# Mutating a minibinder against the nitrite reductase small subunit

The target is the small subunit of NAD(P)H nitrite reductase from Actinomycetota, or a domain of it, and the binder is a 91-residue minibinder. All structures and binding effects here are predicted by computation, and none is measured in a laboratory.

Target: MTATTPAGTLVAVCSYDDLAPDLGVAALVDGEQIAVFLLADGSLWAVQNLCPFSGAHVISRGITGTRGDTPTIASPVYKQVFSLVSGECMATMDKGPLPGRSPNLATYPVTLDNGQVNICVPDRT

Starting design: MLKKALEEMKERARQMAVDIINLHLNEGLEKATGRVPLVDDNGNEYESVIRIEYDHKTKEPSLMMGYKNIDKESGEEVEEAVEEVVRERLQ

The two are predicted to dock like this:
């Protein structure tokens, strides 16, 4: 059992038809910018759009890729590499995150229902 | 106006190819896809997509490029500029 079991609300963010393989789009969900990716294998991923190293909302415009079996996203500014699965920063490019920020990206579960892409956003407590 | 935008796209595409190659060589990415967007002075949007995939069986990289809102001749010029960088860095 994990220490964090998400309890959240599904929020519709776009149509599947709005996405293209290896294209990131940014969505604003309850005050948070979230980057949503469709990958060439048909998988869907969602992470925070804010890059903790540059401070800019740019992750959706980054370089998608794979390392081994892990899907990745690299920030377009300094090229830090993050796991799309866990949000873990896999390469820092010899920089630290800005003060007060984790080097990792928050991740959000994604569902697809009748052509509609949804993100599970944690309930505010 | 279009010619200036094309030169900027070529320059950014070369840099994207360098970034993708460095991610492959230094961080072990075996597939990488980057997009090169450009908006000209009239607000027209252009985009090239640069994708590199390394095949371990053949030990050869594959370059793939796509273009949005750019004609075939101009797209070929962008592709040639990227291919120069790729061949120079990988050979």
């Amino acid at each position: 059992m994990t220490a964090t079991t998400p309890a959240g609300t599904l929020v519709a963010v776009c149509s599947y038809d709005d996405l293209a393989p290896d294209l990131g789009v940014a969505a604003l969900v309850d005050g948070e910018q979230i980057a949503v990716f469709l990958l060439a294998d048909g998988s869907l991923w969602a992470v925070q759009n804010l890059c903790p190293f540059s401070g800019a909302h740019v992750i959706s415009r980054g370089i998608t890729g794979t390392r081994g079996d892990t899907p990745t996203i690299a920030s377009p500014v300094y090229k830090q590499v993050f796991s799309l699965v866990s949000g873990e920063c896999m390469a820092t490019m010899d920089k630290g995150p800005l003060p007060g920020r984790s080097p990792n990206l928050a991740t959000y579960p994604v569902t697809l229902d009748n052509g509609q892409v949804n993100i599970c956003v944690p309930d505010r407590t | 106006m279009l010619k200036k935008a094309l030169e900027e796209m070529k320059e950014r595409a070369r840099q994207m190819a360098v970034d993708i190659i460095n991610l492959h060589l230094n961080e072990g990415l075996e597939k990488a896809t980057g997009r090169v967007p450009l908006v000209d002075d009239n607000g027209n949007e252009y985009e090239s997509v640069i994708r590199i995939e390394y095949d371990h069986k053949t030990k050869e990289p594959s370059l793939m490029m796509g273009y949005k809102n750019i004609d075939k001749e101009s797209g070929e010029e962008v592709e040639e500029a990227v291919e120069e960088v790729v061949r120079e860095r990988l050979q």

The binder's first strand pairs with a target strand, making backbone hydrogen bonds from E30 and K31 to target T66 and from T33 to target T64. Further along, R35 lies against target L23 and bonds to the backbone of target P21 and D22. R51, on the second strand, forms a salt bridge with target D22.

The binder's first helix covers target I63 with M16, I20 and L23. On that helix, D19 pairs with target K79, while E27 pairs with target R67 and touches target A91 and M93. L29, in the following loop, rests on target R67.

## 1. L23F

With L23F, the binder likely ranks far below the running best, here the starting design. The helix leucine fits against target I63 and A74, whereas the mutant has no reliable docked position. A rigid aromatic ring may suit this spot poorly.

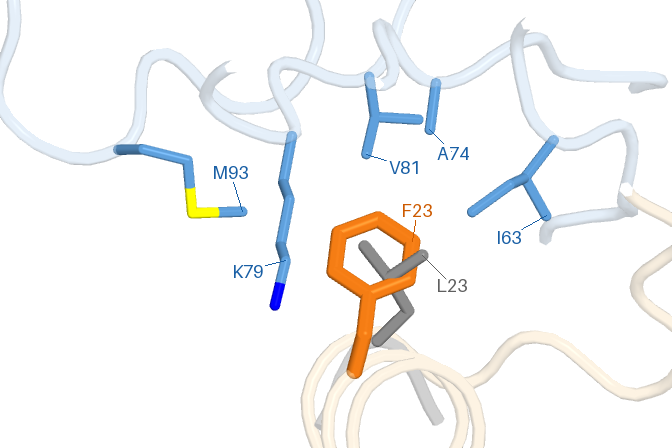
L23F near target I63, A74 and V81, with the old side chain gray, the new one orange and target residues blue. Throughout, dashed lines are the polar contacts of just the one model drawn; a bond that most other predictions lack is treated as absent in the text.

## 2. L29S/R35K

With the running best as the baseline, L29S/R35K sharply lowers predicted affinity, and the binding mode becomes uncertain. Serine offers little to replace leucine against target R67, and lysine lacks the branched head that bonds to the backbone of target P21 and D22. Either change could be responsible.

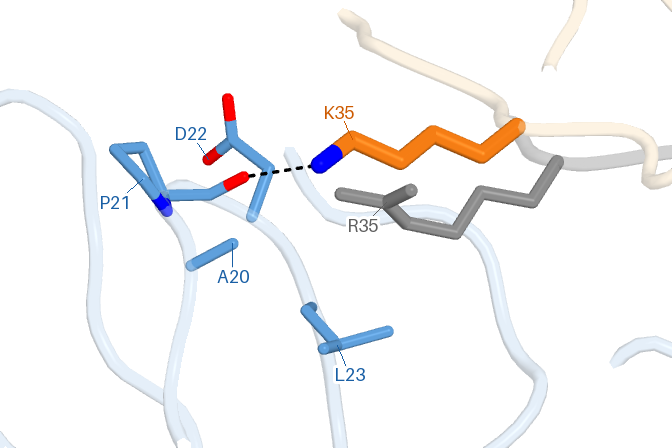
R35K beside target P21, D22 and L23.

## 3. I20F/E27R

The sequence containing I20F/E27R is predicted to bind far more loosely, and no dependable complex emerges. E27R puts a positive charge where the salt bridge to target R67 was, while I20F enlarges a helix contact with target I63. Repulsion and crowding are both plausible.

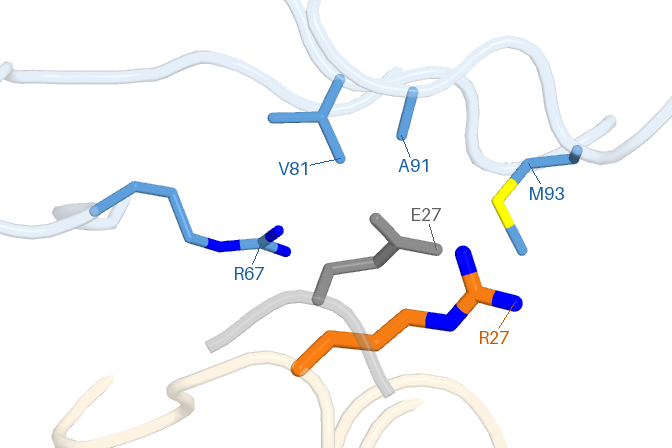
E27R near target R67, A91 and M93.

## 4. L29K/K31Y

Assessed for target binding, L29K/K31Y is predicted to be much weaker than the running best. Residue 29 shifts from target R67 to T66, and Y31 touches target T66 without the earlier backbone bond. R35 gains a bond to target G24 and V49 reaches target L23, but I20 leaves target I63, and E27 loses its backbone bond to target R67 and its contact with target A91. The disturbance appears to spread into the helix.

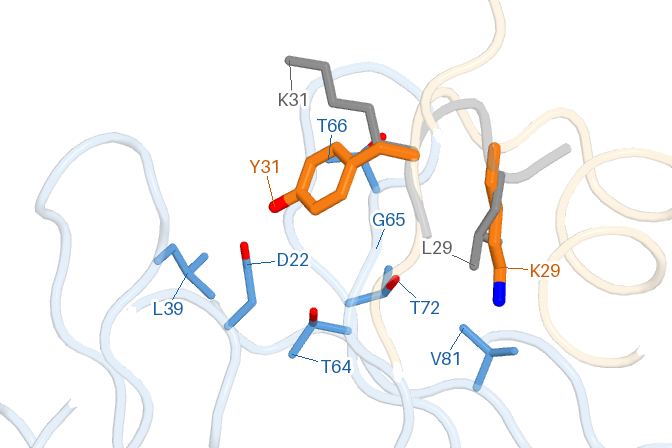
L29K/K31Y around target T64, G65 and T66.

## 5. G34P/R35L

With G34P/R35L, the binder likely falls far below the running best and cannot be placed with confidence. G34 only grazes target I63, but proline lacks an amide hydrogen and may distort the strand. Leucine also cannot supply the side-chain bonds from R35 to target P21 and D22.

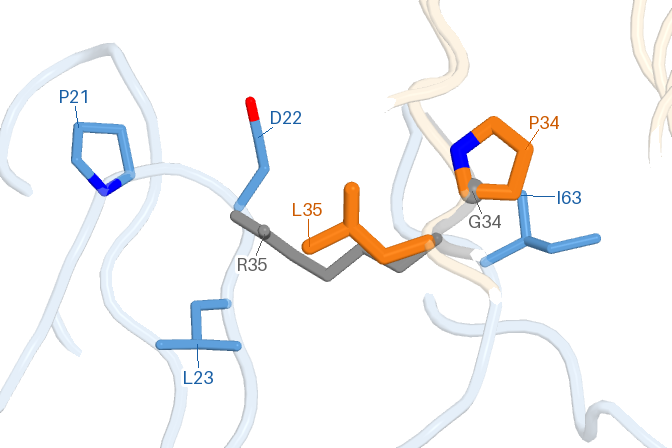
G34P/R35L laid onto the earlier design's pose, near target P21, D22, L23 and I63.

## 6. L29E/T33M

Against the running best, L29E/T33M greatly reduces expected affinity, leaving the complex ill defined. The loop's nonpolar contact with target R67 becomes an acid, and the strand-favoring threonine beside target D22 becomes a flexible methionine. Their effects cannot be separated.

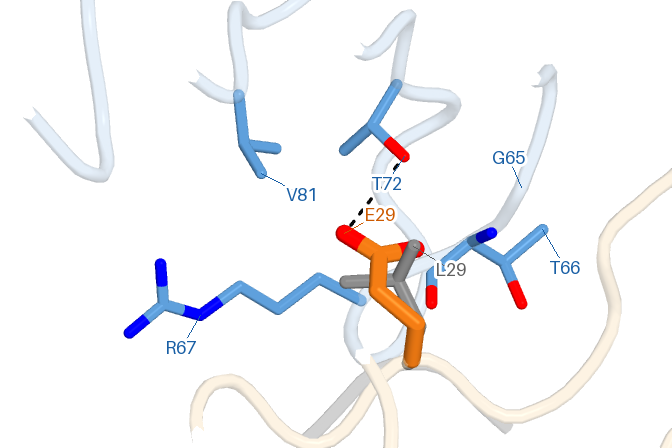
L29E near target T66, R67 and V81.

## 7. G34E

The sequence containing G34E is modelled as binding much more loosely. Glutamate extends from the strand onto target I63, and binder M16 loses its contact there. Putting a charge against this nonpolar residue is probably costly.

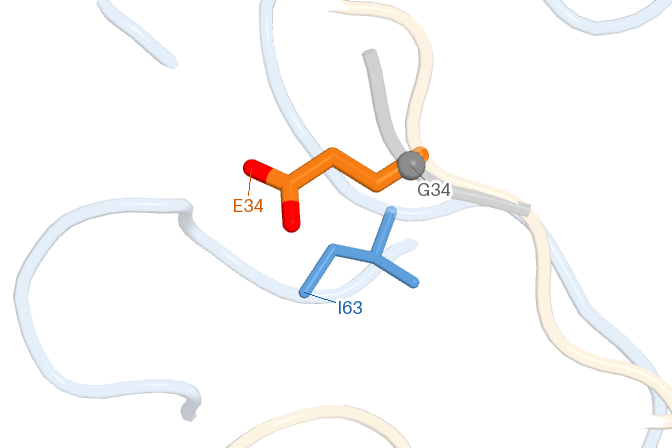
G34E beside target I63.

## 8. E80K

The E80K mutant is predicted to bind more strongly than the running best and takes its place. Neither side chain at this second-helix position keeps contact with the target. Elsewhere, E30 gains a bond to the backbone of target G68, V49 meets target L23, and R35 switches from the backbone of target P21 and D22 to that of G24. The charge reversal may act indirectly, but the contacts do not show how. E80K is carried forward.

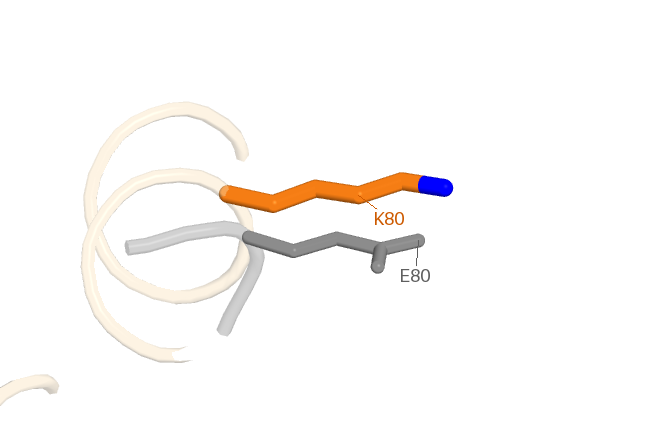
E80K, with no target residue close enough to draw.

## 9. T33H/R35Y

With T33H/R35Y, the binder likely ranks alongside the running best, and the pair is not kept. H33 preserves the backbone pairing with target T64 and adds bonds to that residue, but gives up threonine's bond to target D22. Y35 still covers target L23 without bonding to target G24. Together with added contacts around target T66 and R67, the gains seem to balance the losses.

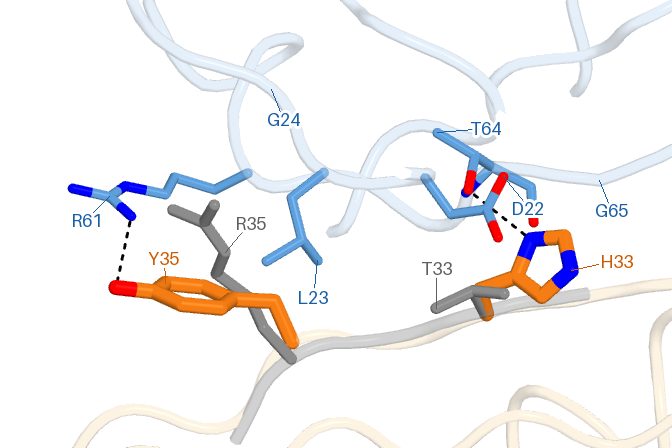
T33H/R35Y near target D22, L23, G24 and T64.

## 10. G34K

Relative to the running best, G34K steeply lowers computed affinity. Lysine lies across target I63 and bonds to the backbone of target R61. Binder R35 trades target G24 for P21, and V49 leaves target L23, although L29 reaches target V81. Taken with G34E, this suggests that either charge is unwelcome here.

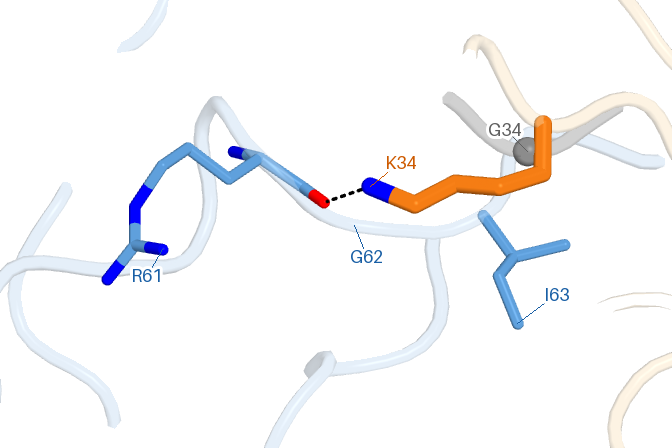
G34K beside target R61, G62 and I63.

## 11. E30A

The sequence containing E30A is expected to bind more loosely. Alanine keeps the strand pairing with target T66 but loses the bond to the backbone of target G68, which suggests that side-chain reach matters. The E27 salt bridge to target R67 and the V49 contact with target L23 also disappear.

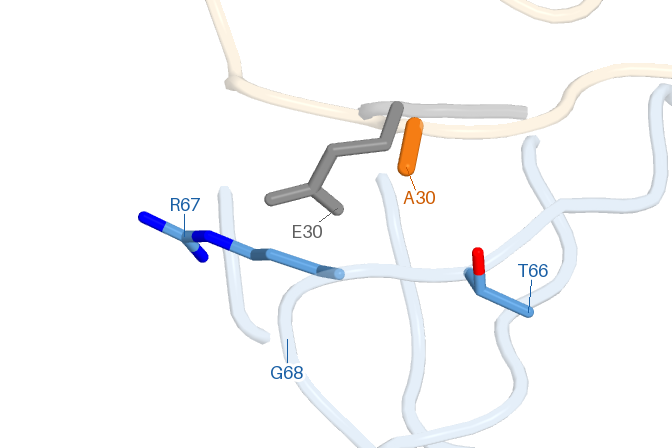
E30A beside target T66, R67 and G68.

## 12. G28Q

For G28Q, predicted binding is far weaker than for the running best, with no trustworthy bound arrangement. This loop glycine only brushes target T66 and R67, so lost contacts explain little. The turn from helix to strand may need backbone angles that glycine adopts most easily.

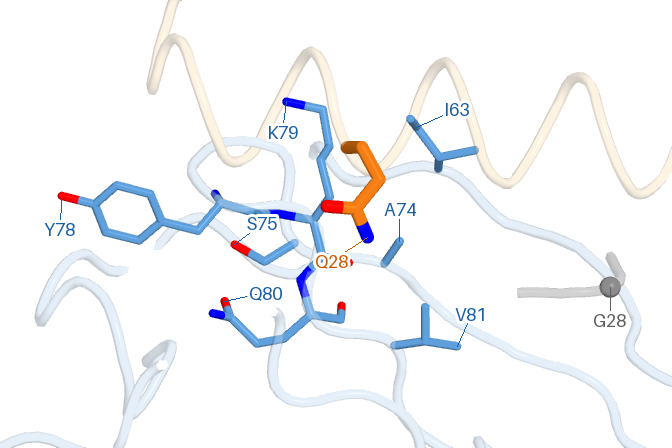
G28Q laid onto the earlier design's pose, with target I63, A74, K79 and V81.

## 13. L29E/T33N

With L29E/T33N, the binder likely ranks far beneath the running best, and its placement is unresolved. Leucine is again removed from beside target R67, and asparagine may not reproduce threonine's fit against target D22. The recurrence casts suspicion on L29E without isolating it.

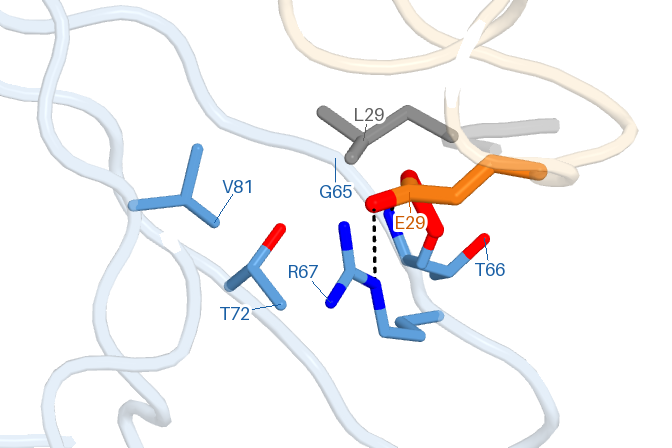
L29E with target T66, R67 and T72.

## 14. L23F/R51Y

With the running best as the baseline, L23F/R51Y cuts predicted affinity severely. F23 touches target K79 and V81 as well as I63 and A74, but I20 leaves target I63 and E27 loses its salt bridge to target R67. Y51 gives up the bridge to target D22. Given the result for L23F alone, the ring probably unsettles the helix despite its wider reach.

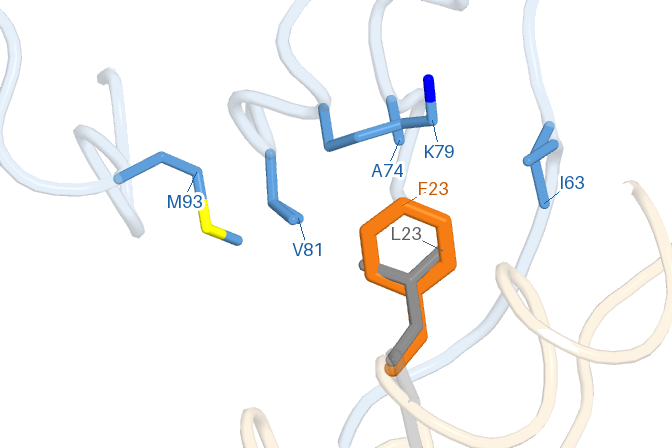
L23F among target I63, A74, K79 and V81.

## 15. G34W

The sequence containing G34W is predicted to bind about as tightly as the running best and is not kept. Tryptophan spreads over target I63, P76 and K79 and bonds to the backbone of target R61, while binder M16 and I20 lose target I63. A large side chain evidently fits, but seems only to replace the helix's packing.

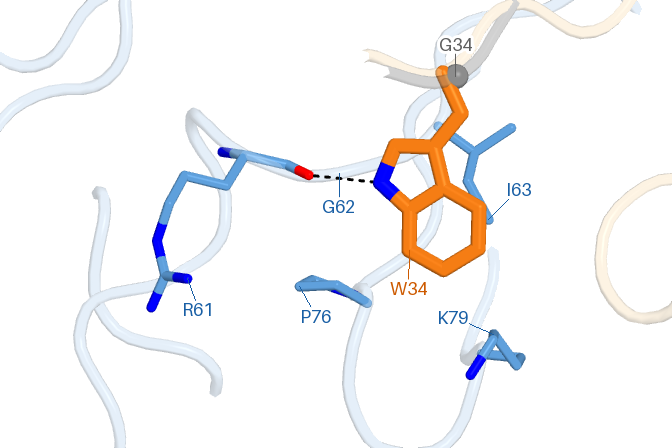
G34W near target R61, I63, P76 and K79.

## 16. V49S/R51Y

In modelled target binding, V49S/R51Y roughly matches the running best, which stays unchanged. These second-strand positions lose their contacts with target L23 and D22, while R35 returns to the backbone of target P21 and D22. The E27 salt bridge also drops out as E30 settles against target R67. The lost contacts appear dispensable or compensated.

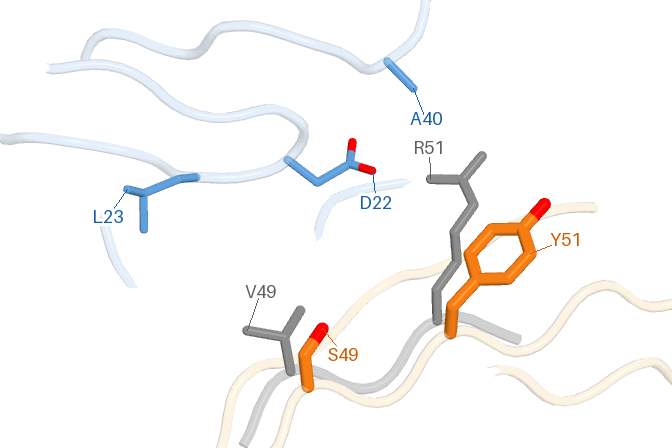
V49S/R51Y near target D22, L23 and A40.

## 17. L23Y

With L23Y, the binder likely ranks far below the running best. Leucine's fit against target I63 and A74 gives way to an uncertain binding mode. Tyrosine echoes phenylalanine, supporting the idea that this helix position has little tolerance for rings.

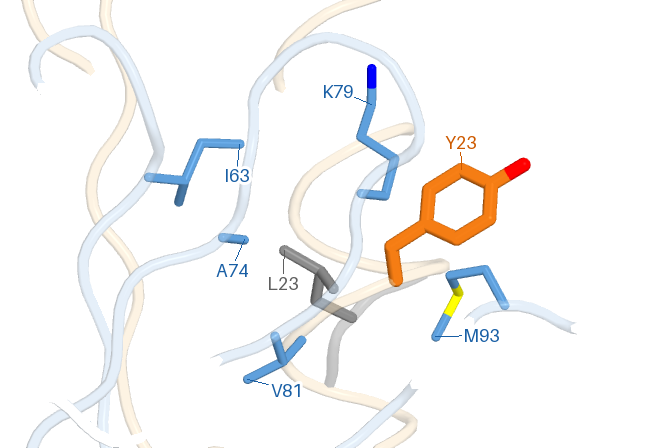
L23Y near target I63, A74 and V81.

## 18. D19N/E30R

Compared with the running best, D19N/E30R greatly lowers expected affinity and yields no convincing complex. Asparagine removes the charge that pairs with target K79, while arginine replaces the glutamate bonded to target G68. The lost salt bridge is a plausible cause, but neither mutation is tested alone.

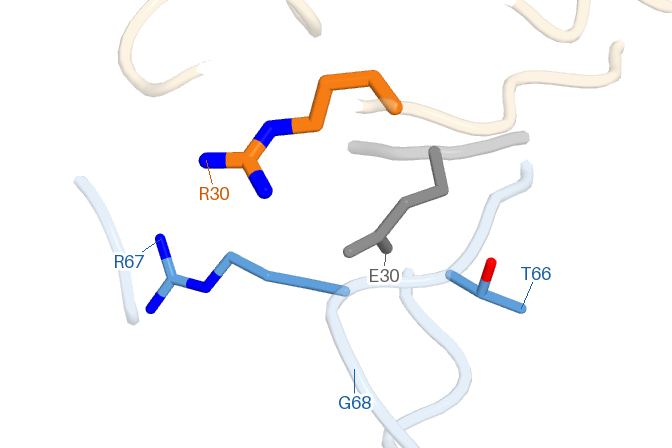
E30R laid onto the earlier design's pose, beside target T66, R67 and G68.

## 19. H24F/E30K

The sequence containing H24F/E30K is predicted to bind more tightly and becomes the running best. K30 retains the backbone pairing with target T66 and the bond to target G68, and both K30 and L29 now lean on target T66. Helix position 24 has no lasting target contact before or after, though phenylalanine could improve the binder's own packing. Either mutation may supply the gain.

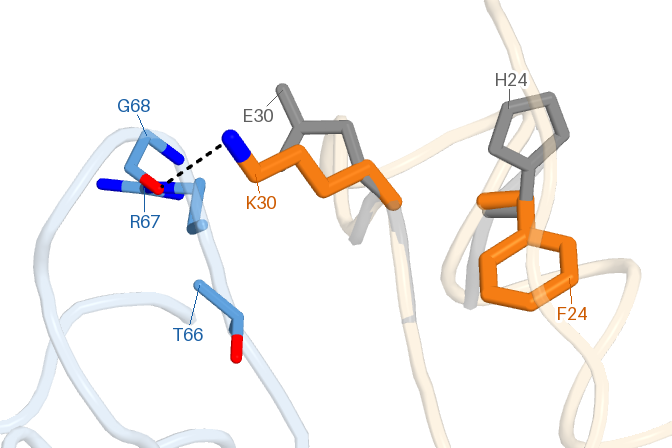
H24F/E30K with target T66, R67 and G68.

## The final design and what the target wants

The overall best carries H24F/E30K/E80K. It is predicted to bind far better than the starting design, with a confidently modelled interface.

Final design: MLKKALEEMKERARQMAVDIINLFLNEGLKKATGRVPLVDDNGNEYESVIRIEYDHKTKEPSLMMGYKNIDKESGEEVEKAVEEVVRERLQ

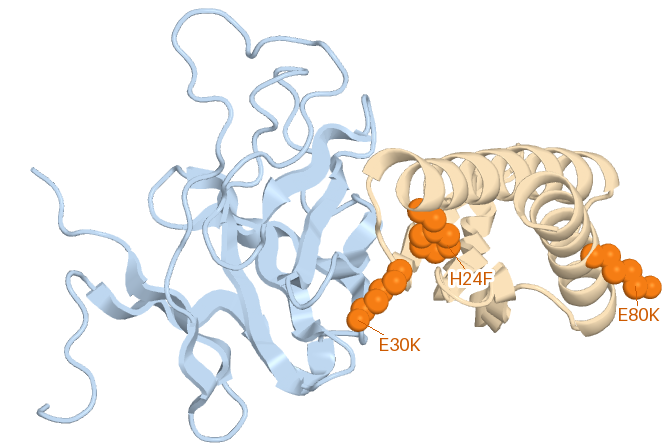
The final complex, with the target pale blue, the binder pale orange and side chains that differ from the start as orange spheres.

The predictions favor a binder strand that pairs with target T64 and T66 through positions 30, 31 and 33, beside a helix that covers target I63 with aliphatic side chains such as M16 and L23. The best design keeps acids at 19 and 27 facing target K79 and R67, glycine at 28 and leucine at 29, although positions 19, 27 and 29 are only changed in pairs. Position 30 seems to prefer a side chain that can bond to target G68, as glutamate and lysine do. Away from the interface, K80 is favored, as is F24 in combination with K30.

The predictions tolerate H33 with Y35, S49 with Y51, and tryptophan at 34, all without gain. They argue against aromatic rings at binder position 23, glutamine at 28, alanine at 30 and either charge at 34. Added contacts tend to bring no predicted benefit when they cost the helix its packing against target I63.